Side chains at the interface of a nanobody and a polyketide cyclase

The target is a SnoaL-like polyketide cyclase from Actinomycetes, possibly a single domain of it. The site combines a helical face, bearing both charged and hydrophobic side chains, with neighboring loops and strands.

Target sequence: MNSFVRQILRLWDEPIVDWAAAETAFHAVYADPVVVNDVKLAVPDLVSRALALQETYEGRTTDIIESFESDGRIALAVRMRGRHVGALATPLGPVAPTGRMVEIRVVDLLTVSGGRVTAITTLSDELSLLRQLDAVALI

Starting nanobody: QLQLVESGGGLVQAGGSMRLSCAASGSVRYYVYGWHRQAPGKQRELVAAISRRGTYYDDSVKGRFTISRDNTKNTVYLQMNSLKVEDTAVYYCARVDVSGFRATYYWGQGTQVTVSS

Modelled complex:
Amino acid sequence: MNSFVRQILRLWDEPIVDWAAAETAFHAVYADPVVVNDVKLAVPDLVSRALALQETYEGRTTDIIESFESDGRIALAVRMRGRHVGALATPLGPVAPTGRMVEIRVVDLLTVSGGRVTAITTLSDELSLLRQLDAVALI
Amino acid sequence: QLQLVESGGGLVQAGGSMRLSCAASGSVRYYVYGWHRQAPGKQRELVAAISRRGTYYDDSVKGRFTISRDNTKNTVYLQMNSLKVEDTAVYYCARVDVSGFRATYYWGQGTQVTVSS
């Protein structure tokens, strides 16, 4: 079971060089479509999102804090690190690359059926990220 | 506020060429952009993507389509050559917005491309 979780994390961290190969690797793990935070996405949409994350955070590492599985559900808490080298969107406008090393905790709830992820609920500590970048302040 | 405005669509004969433009109201340099298309009754599909590291194409358009950008004009292009009837679709420009460690699309309004035989 932990090998499936590590396969998922590796897919999102592996540099995308060949689009067709990336689509094949994602199809082995994800249903098409997959529901992410109530939005239906196709596998190529996941590859595009992985590309954007890789462009925004350089030298990314992901550590598992905790994971457990019951009845086709996986709860996964991770610590993600990387150097902030791309643009970030916020409700108050974009944050330009800062070059800073950042760390964020993410919790994912995965639904697995037929050996593939069919749904994802994901939450992350974005306020902590923005504070690390000096992109927010109390007024 | 980001605005993405597509232009350049229209009617073209099979075998012809067309260039689509996506004018952004802000910088395009640090973002992944994609062109997507949606034919009637089908799901929207990624056609091409561009990042700082390179360009990426769906197999159905490789060798025929070229994505590019001009960072000084904040514009992303899709050059479409050797057009086929099956390329008929609404074409959408999309920026991939990263928020935290999550990514979502920001979509333009789309431009119709019709390839006639």
């Amino acid at each position: 079971m932990n090998s499936f979780v590590r396969q998922i994390l590796r897919l999102w961290d592996e540099p995308i060089v060949d689009w067709a190969a990336a689509e094949t690797a994602f199809h082995a793990v994800y249903a098409d479509p997959v529901v992410v935070n109530d939005v239906k996405l196709a596998v190529p949409d996941l590859v595009s999102r992985a590309l954007a994350l890789q462009e925004t955070y350089e030298g990314r590492t992901t550590d598992i804090i905790e994971s457990f599985e019951s009845d086709g559900r996986i709860a996964l808490a991770v610590r993600m690190r990387g150097r902030h080298v791309g643009a970030l969107a916020t409700p108050l406008g974009p944050v330009a690359p800062t070059g800073r090393m950042v760390e964020i905790r993410v919790v994912d709830l995965l639904t697995v059926s037929g050996g593939r992820v069919t749904a994802i609920t994901t939450l992350s500590d974005e306020l902590s990220l923005l504070r690390q970048l000096d992109a927010v302040a109390l007024i | 506020q980001l605005q993405l405005v597509e232009s350049g669509g229209g009617l073209v004969q099979a075998g012809g060429s067309m260039r689509l433009s996506c004018a952004a109201s802000g910088s395009v340099r640090y973002y992944v952009y994609g062109w997507h298309r949606q034919a009637p009754g089908k799901q929207r599909e990624l056609v091409a993507a561009i990042s700082r590291r390179g360009t990426y194409y769906d197999d159905s358009v490789k060798g025929r389509f070229t994505i590019s950008r001009d960072n000084t004009k904040n514009t992303v292009y899709l050059q479409m050559n050797s057009l086929k009837v099956e390329d008929t679709a609404v074409y959408y420009c999309a920026r991939v917005d990263v928020s935290g460690f999550r990514a979502t699309y920001y979509w333009g309004q789309g431009t119709q491309v019709t390839v006639s035989s």

All structures here are computed, and every verdict on binding is a prediction drawn from the modelled interface, not a measurement. Residues are numbered sequentially along each chain. Each mutant is made from, and compared with, the working design, meaning the best nanobody so far.

1. What does Y30G do in CDR1, where the tyrosine rests against target loop residues A87 and P97? Predicted affinity rises, and this mutant becomes the working design. Glycine only grazes target E55, but elsewhere the binder gains contacts with target W19, P44 and R49 while giving up some with E55. Removing the ring may let the whole binder settle more favorably.

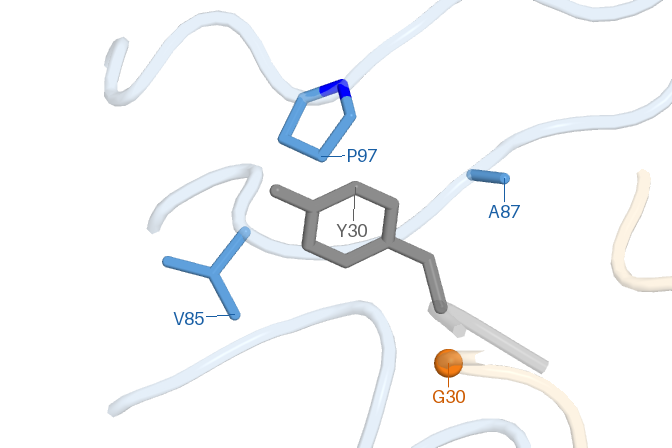
Y30G near target V85, A87 and P97, with the old side chain gray, the new residue orange and target residues blue. Dashes in these pictures mark polar contacts in a single prediction; a bond that most other predictions lack is treated as absent in the text.

2. Next door, binder Y31 leans on target A87. What happens when Y31F removes its hydroxyl? The substitution is predicted to be neutral and is not kept. Phenylalanine meets A87 too, which suggests that the ring supplies this contact.

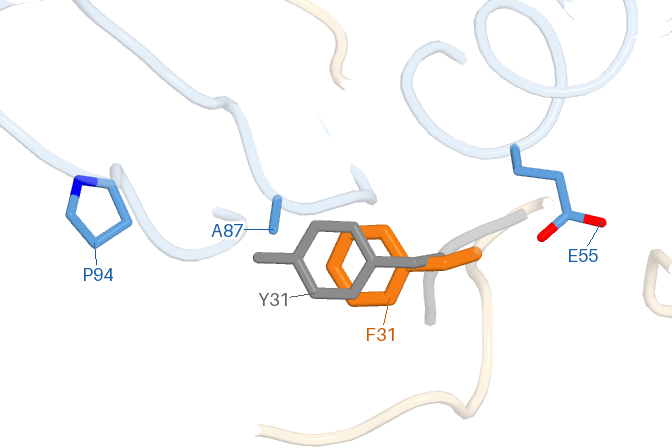
Y31F beside target E55, A87 and P94.

3. In CDR3, Y105 lies against target D45 and hydrogen-bonds to D45 and S48. How does Y105E fare? It outperforms the working design in silico and replaces it. The glutamate forms a salt bridge with target R49, while binder H36 gains a hydrogen bond to D45. Pairing with the helix's positive charge is the likely advantage.

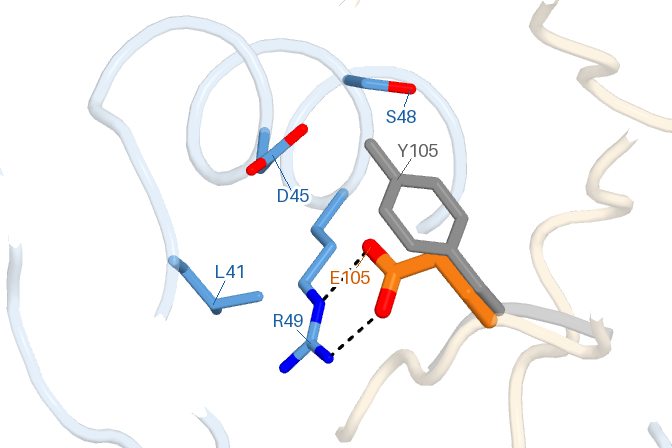
Y105E with target D45, S48 and R49.

4. Does Y56F change anything in CDR2, where the tyrosine sits against target W19? Predicted affinity holds about level, and tyrosine stays. Phenylalanine touches target W19 and L51, a hydrophobic patch that seems to have little need of the hydroxyl.

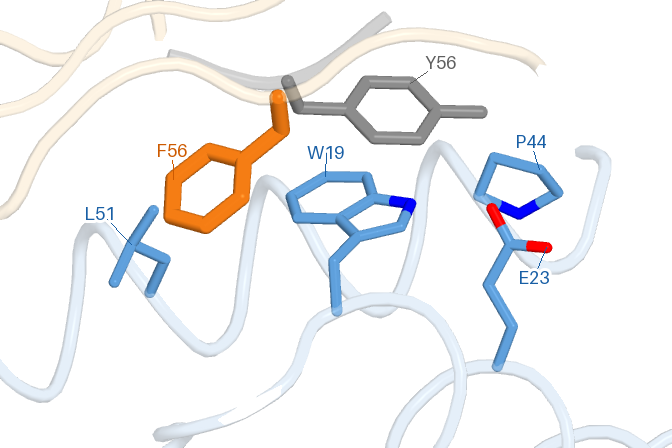
Y56F near target W19 and L51.

5. Binder R102 forms a salt bridge with target E126, touches T122 and hydrogen-bonds to its backbone. What follows from R102S? The modelled interaction is essentially unchanged, so arginine remains. Serine merely brushes the target, but binder R44 finds a salt bridge with target D45, and binder Y56 reaches target I16 and L51. These gains may offset the loss, or the original bridge may be worth little.

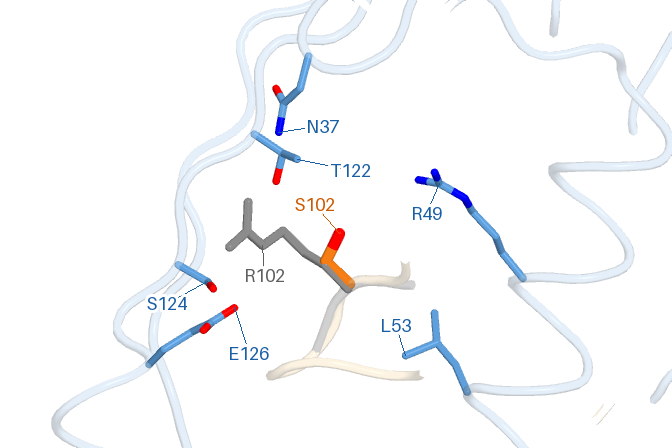
R102S among target R49, L53, T122 and E126.

6. Binder G100, in CDR3, hydrogen-bonds through its backbone to target Y57. What comes of G100W? It is predicted to weaken binding and is set aside. Tryptophan reaches target W12, L53, M80 and V106, but the binder shifts, losing hydrogen bonds to target Y57, D45 and E55. Accommodating the ring apparently costs more than its hydrophobic contacts return.

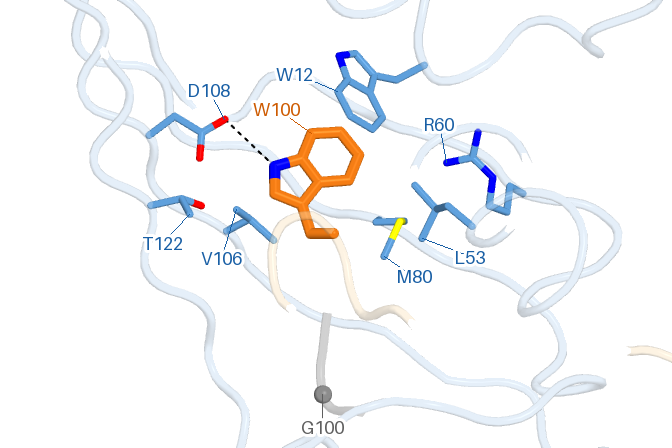
G100W with target W12, L53, M80 and V106, the old binder overlaid on the new pose.

7. How about G100L, which puts an aliphatic side chain on the same residue bonded to target Y57? Predicted affinity falls sharply, and glycine stays. Leucine keeps the backbone bond and touches target E126, L129 and L130, but binder S99 loses its hydrogen bond to E126. The added bulk probably disturbs that polar pairing.

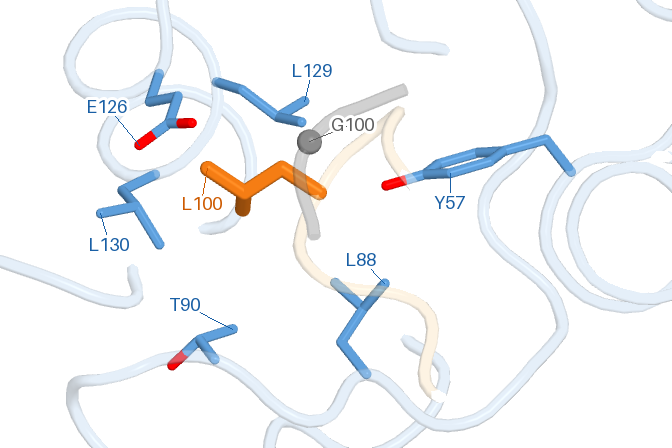
G100L beside target Y57, E126, L129 and L130.

8. And G100I, which branches closer to the backbone that bonds to target Y57? This mutant underperforms in silico by a wide margin and is dropped. Isoleucine makes the same contacts as leucine, and binder S99 again lets go of target E126. Together, these substitutions suggest that the loop depends on glycine's small size or backbone freedom.

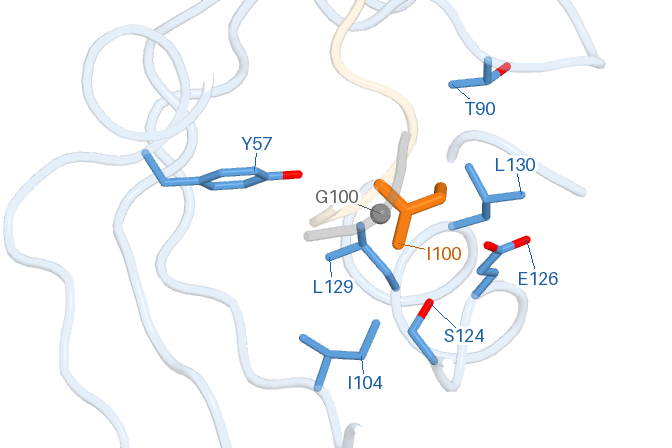
G100I with target Y57, E126, L129 and L130.

9. What if Y31N exchanges the ring lying on target A87 for a small amide? The modelled interaction gets much weaker, so tyrosine is retained. Asparagine finds no lasting partner, and the binder's framework loses contacts with target P44 and D45. Since phenylalanine is tolerated, the missing aromatic surface is the probable cause.

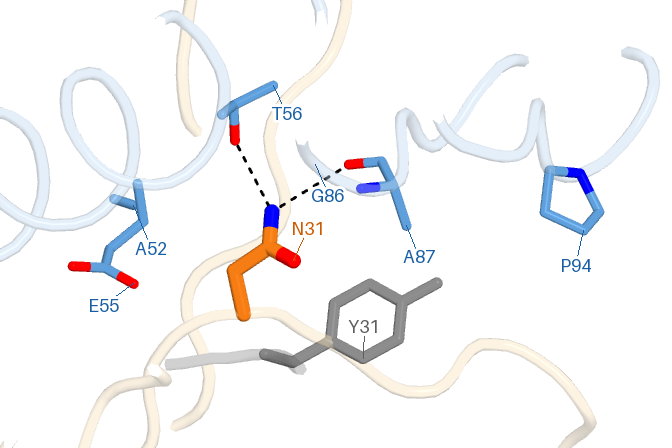
Y31N near target E55, G86 and A87.

10. Binder E105 pairs with target R49, close to the acidic D45. What does reversing its charge with E105R do? The substitution is predicted to be strongly deleterious and is discarded. Arginine forms a salt bridge with target D45 and a hydrogen bond to S48, but the R49 pairing disappears, as does the bond from binder H36 to D45. One salt bridge evidently cannot replace another here, perhaps because R49 repels the new charge.

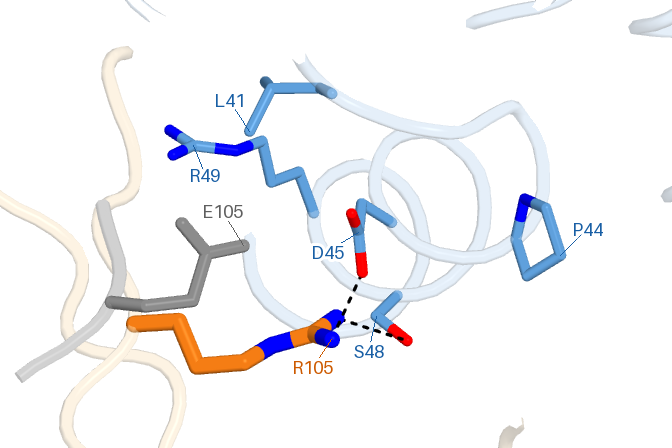
E105R among target D45, S48 and R49.

11. Binder V98 nestles among target A52, L53, T56 and L88, with a backbone-to-backbone hydrogen bond to A89. How does V98D compare? Predicted affinity falls steeply, and valine stays. Aspartate hydrogen-bonds to target Y57, but the A89 bond is gone and binder G100 loses its own bond to Y57. Stripping water from a carboxylate in this largely nonpolar pocket is probably costly too.

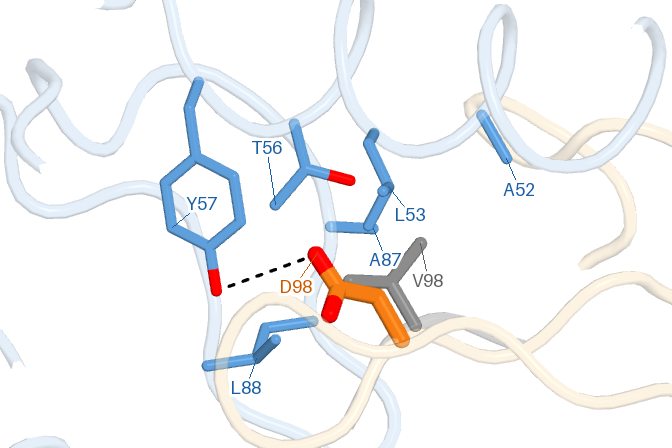
V98D surrounded by target L53, T56, Y57 and L88.

12. Suppose E105S puts a neutral, polar residue in place of the glutamate paired with target R49: what then? The modelled interaction gets weaker, and the working design keeps glutamate. Serine still hydrogen-bonds to R49, though binder H36 loses target D45. The penalty is smaller than for arginine, consistent with charge governing this position.

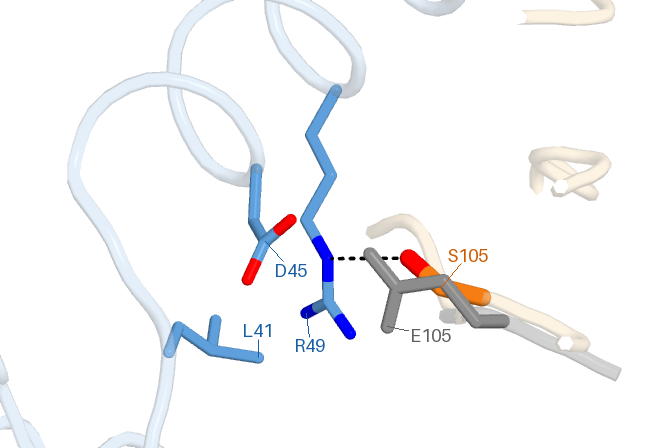
E105S with target L41, D45 and R49.

13. Binder F101 lies against target Y57, M80, R81, V102 and I104. What is the effect of F101N? It is predicted to strengthen binding, and the mutant becomes the working design. Asparagine touches target I104 and V106, hydrogen-bonds to R60, and bonds through its backbone to S124. These directional interactions seem to outweigh the lost ring, so a hydrophobic-looking pocket is worth checking for polar partners.

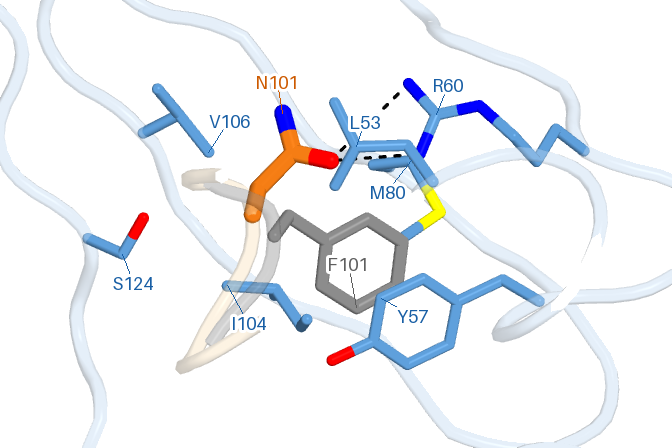
F101N among target R60, I104, V106 and S124.

14. Binder D97 touches target A89. Does removing its charge with D97N matter? Predicted affinity is about the same, and aspartate is kept. The similarly shaped asparagine also touches A89, so the charge appears to contribute little.

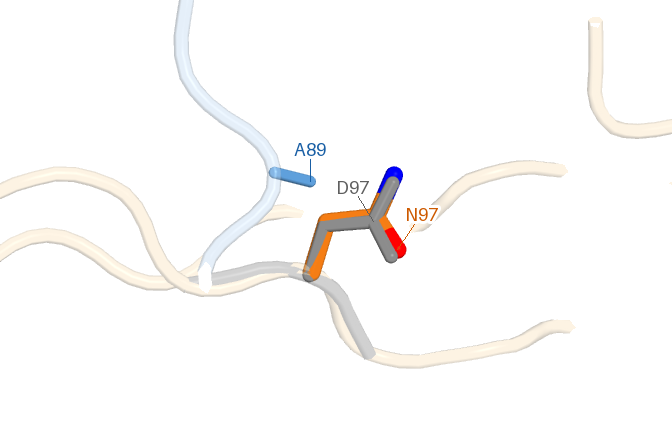
D97N beside target A89.

15. Binder Y56 now spans target W19 and L51. How does the smaller hydrophobic side chain of Y56V do? It is predicted to weaken binding greatly and is not carried forward. Valine still meets W19 but misses L51; binder V32 also loses L51, and binder S51 loses its hydrogen bond to target E55. Given the result with phenylalanine, this patch seems to need the reach of a ring.

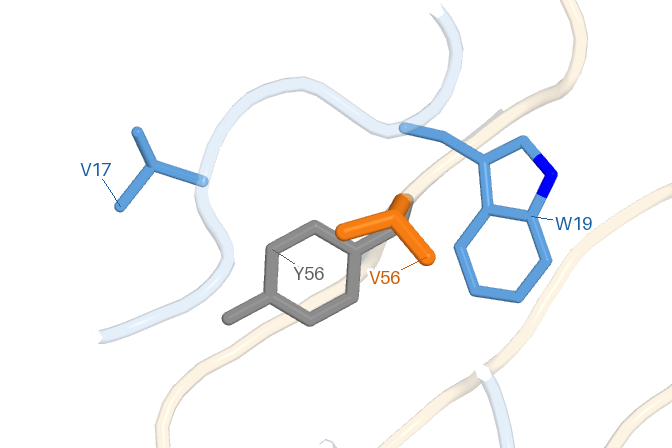
Y56V near target V17 and W19, the old binder overlaid on the new pose.

16. What happens when Y31W enlarges the ring resting on target A87? The mutant performs on a par with the working design in silico, so tyrosine stays. Tryptophan covers target A89 as well as A87, with no clear return. Any of these aromatic rings seems sufficient.

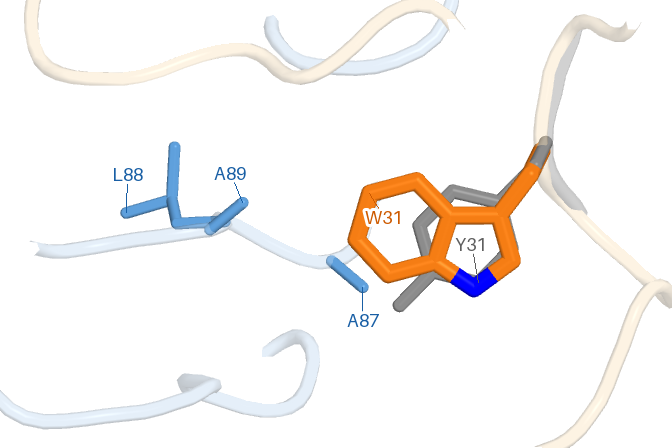
Y31W with target A87, L88 and A89.

17. What does E105D, which shortens the side chain paired with target R49, bring? It is predicted to be neutral, and glutamate remains. Aspartate preserves the salt bridge, suggesting that negative charge matters more than exact length.

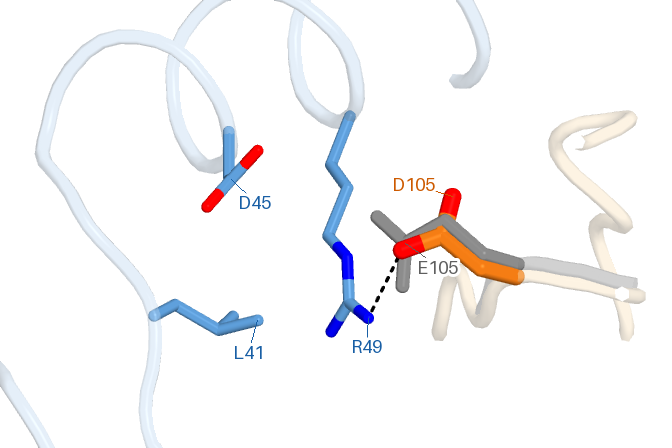
E105D near target L41, D45 and R49.

The best design of the series carries Y30G, F101N and Y105E, and far outperforms the starting nanobody in silico.

Its sequence: QLQLVESGGGLVQAGGSMRLSCAASGSVRGYVYGWHRQAPGKQRELVAAISRRGTYYDDSVKGRFTISRDNTKNTVYLQMNSLKVEDTAVYYCARVDVSGNRATEYWGQGTQVTVSS

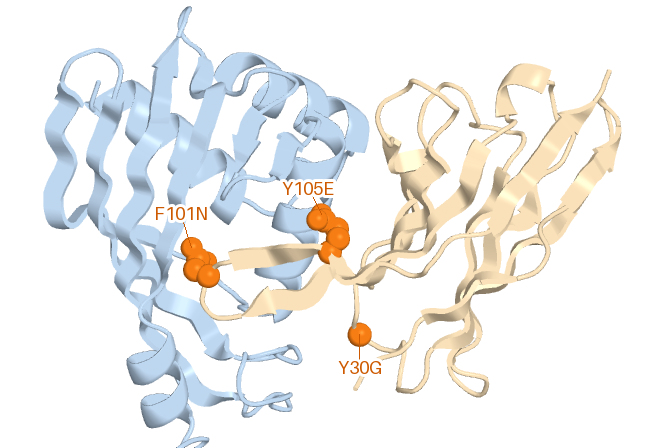
The final complex, with the target pale blue, the binder pale orange and side chains that differ from the start as orange spheres.

What, then, does this target want from a binder? In CDR3, the predictions favor a nonpolar valine at 98 against the target's helix and L88, glycine at 100, asparagine at 101 bonding to target R60 and S124, and an acidic residue at 105 facing target R49. In the other loops, they favor glycine over tyrosine at 30, an aromatic ring at 31 on target A87, and another at 56 across target W19 and L51. The binder's charges at 97 and 102 appear dispensable, at least individually.

The predictions argue against bulk at binder position 100, a carboxylate at 98, losing or reversing the negative charge at 105, and short replacements for the rings at 31 and 56. They also favor judging a substitution across the whole interface, since a side chain can gain contacts of its own while costing its neighbors theirs.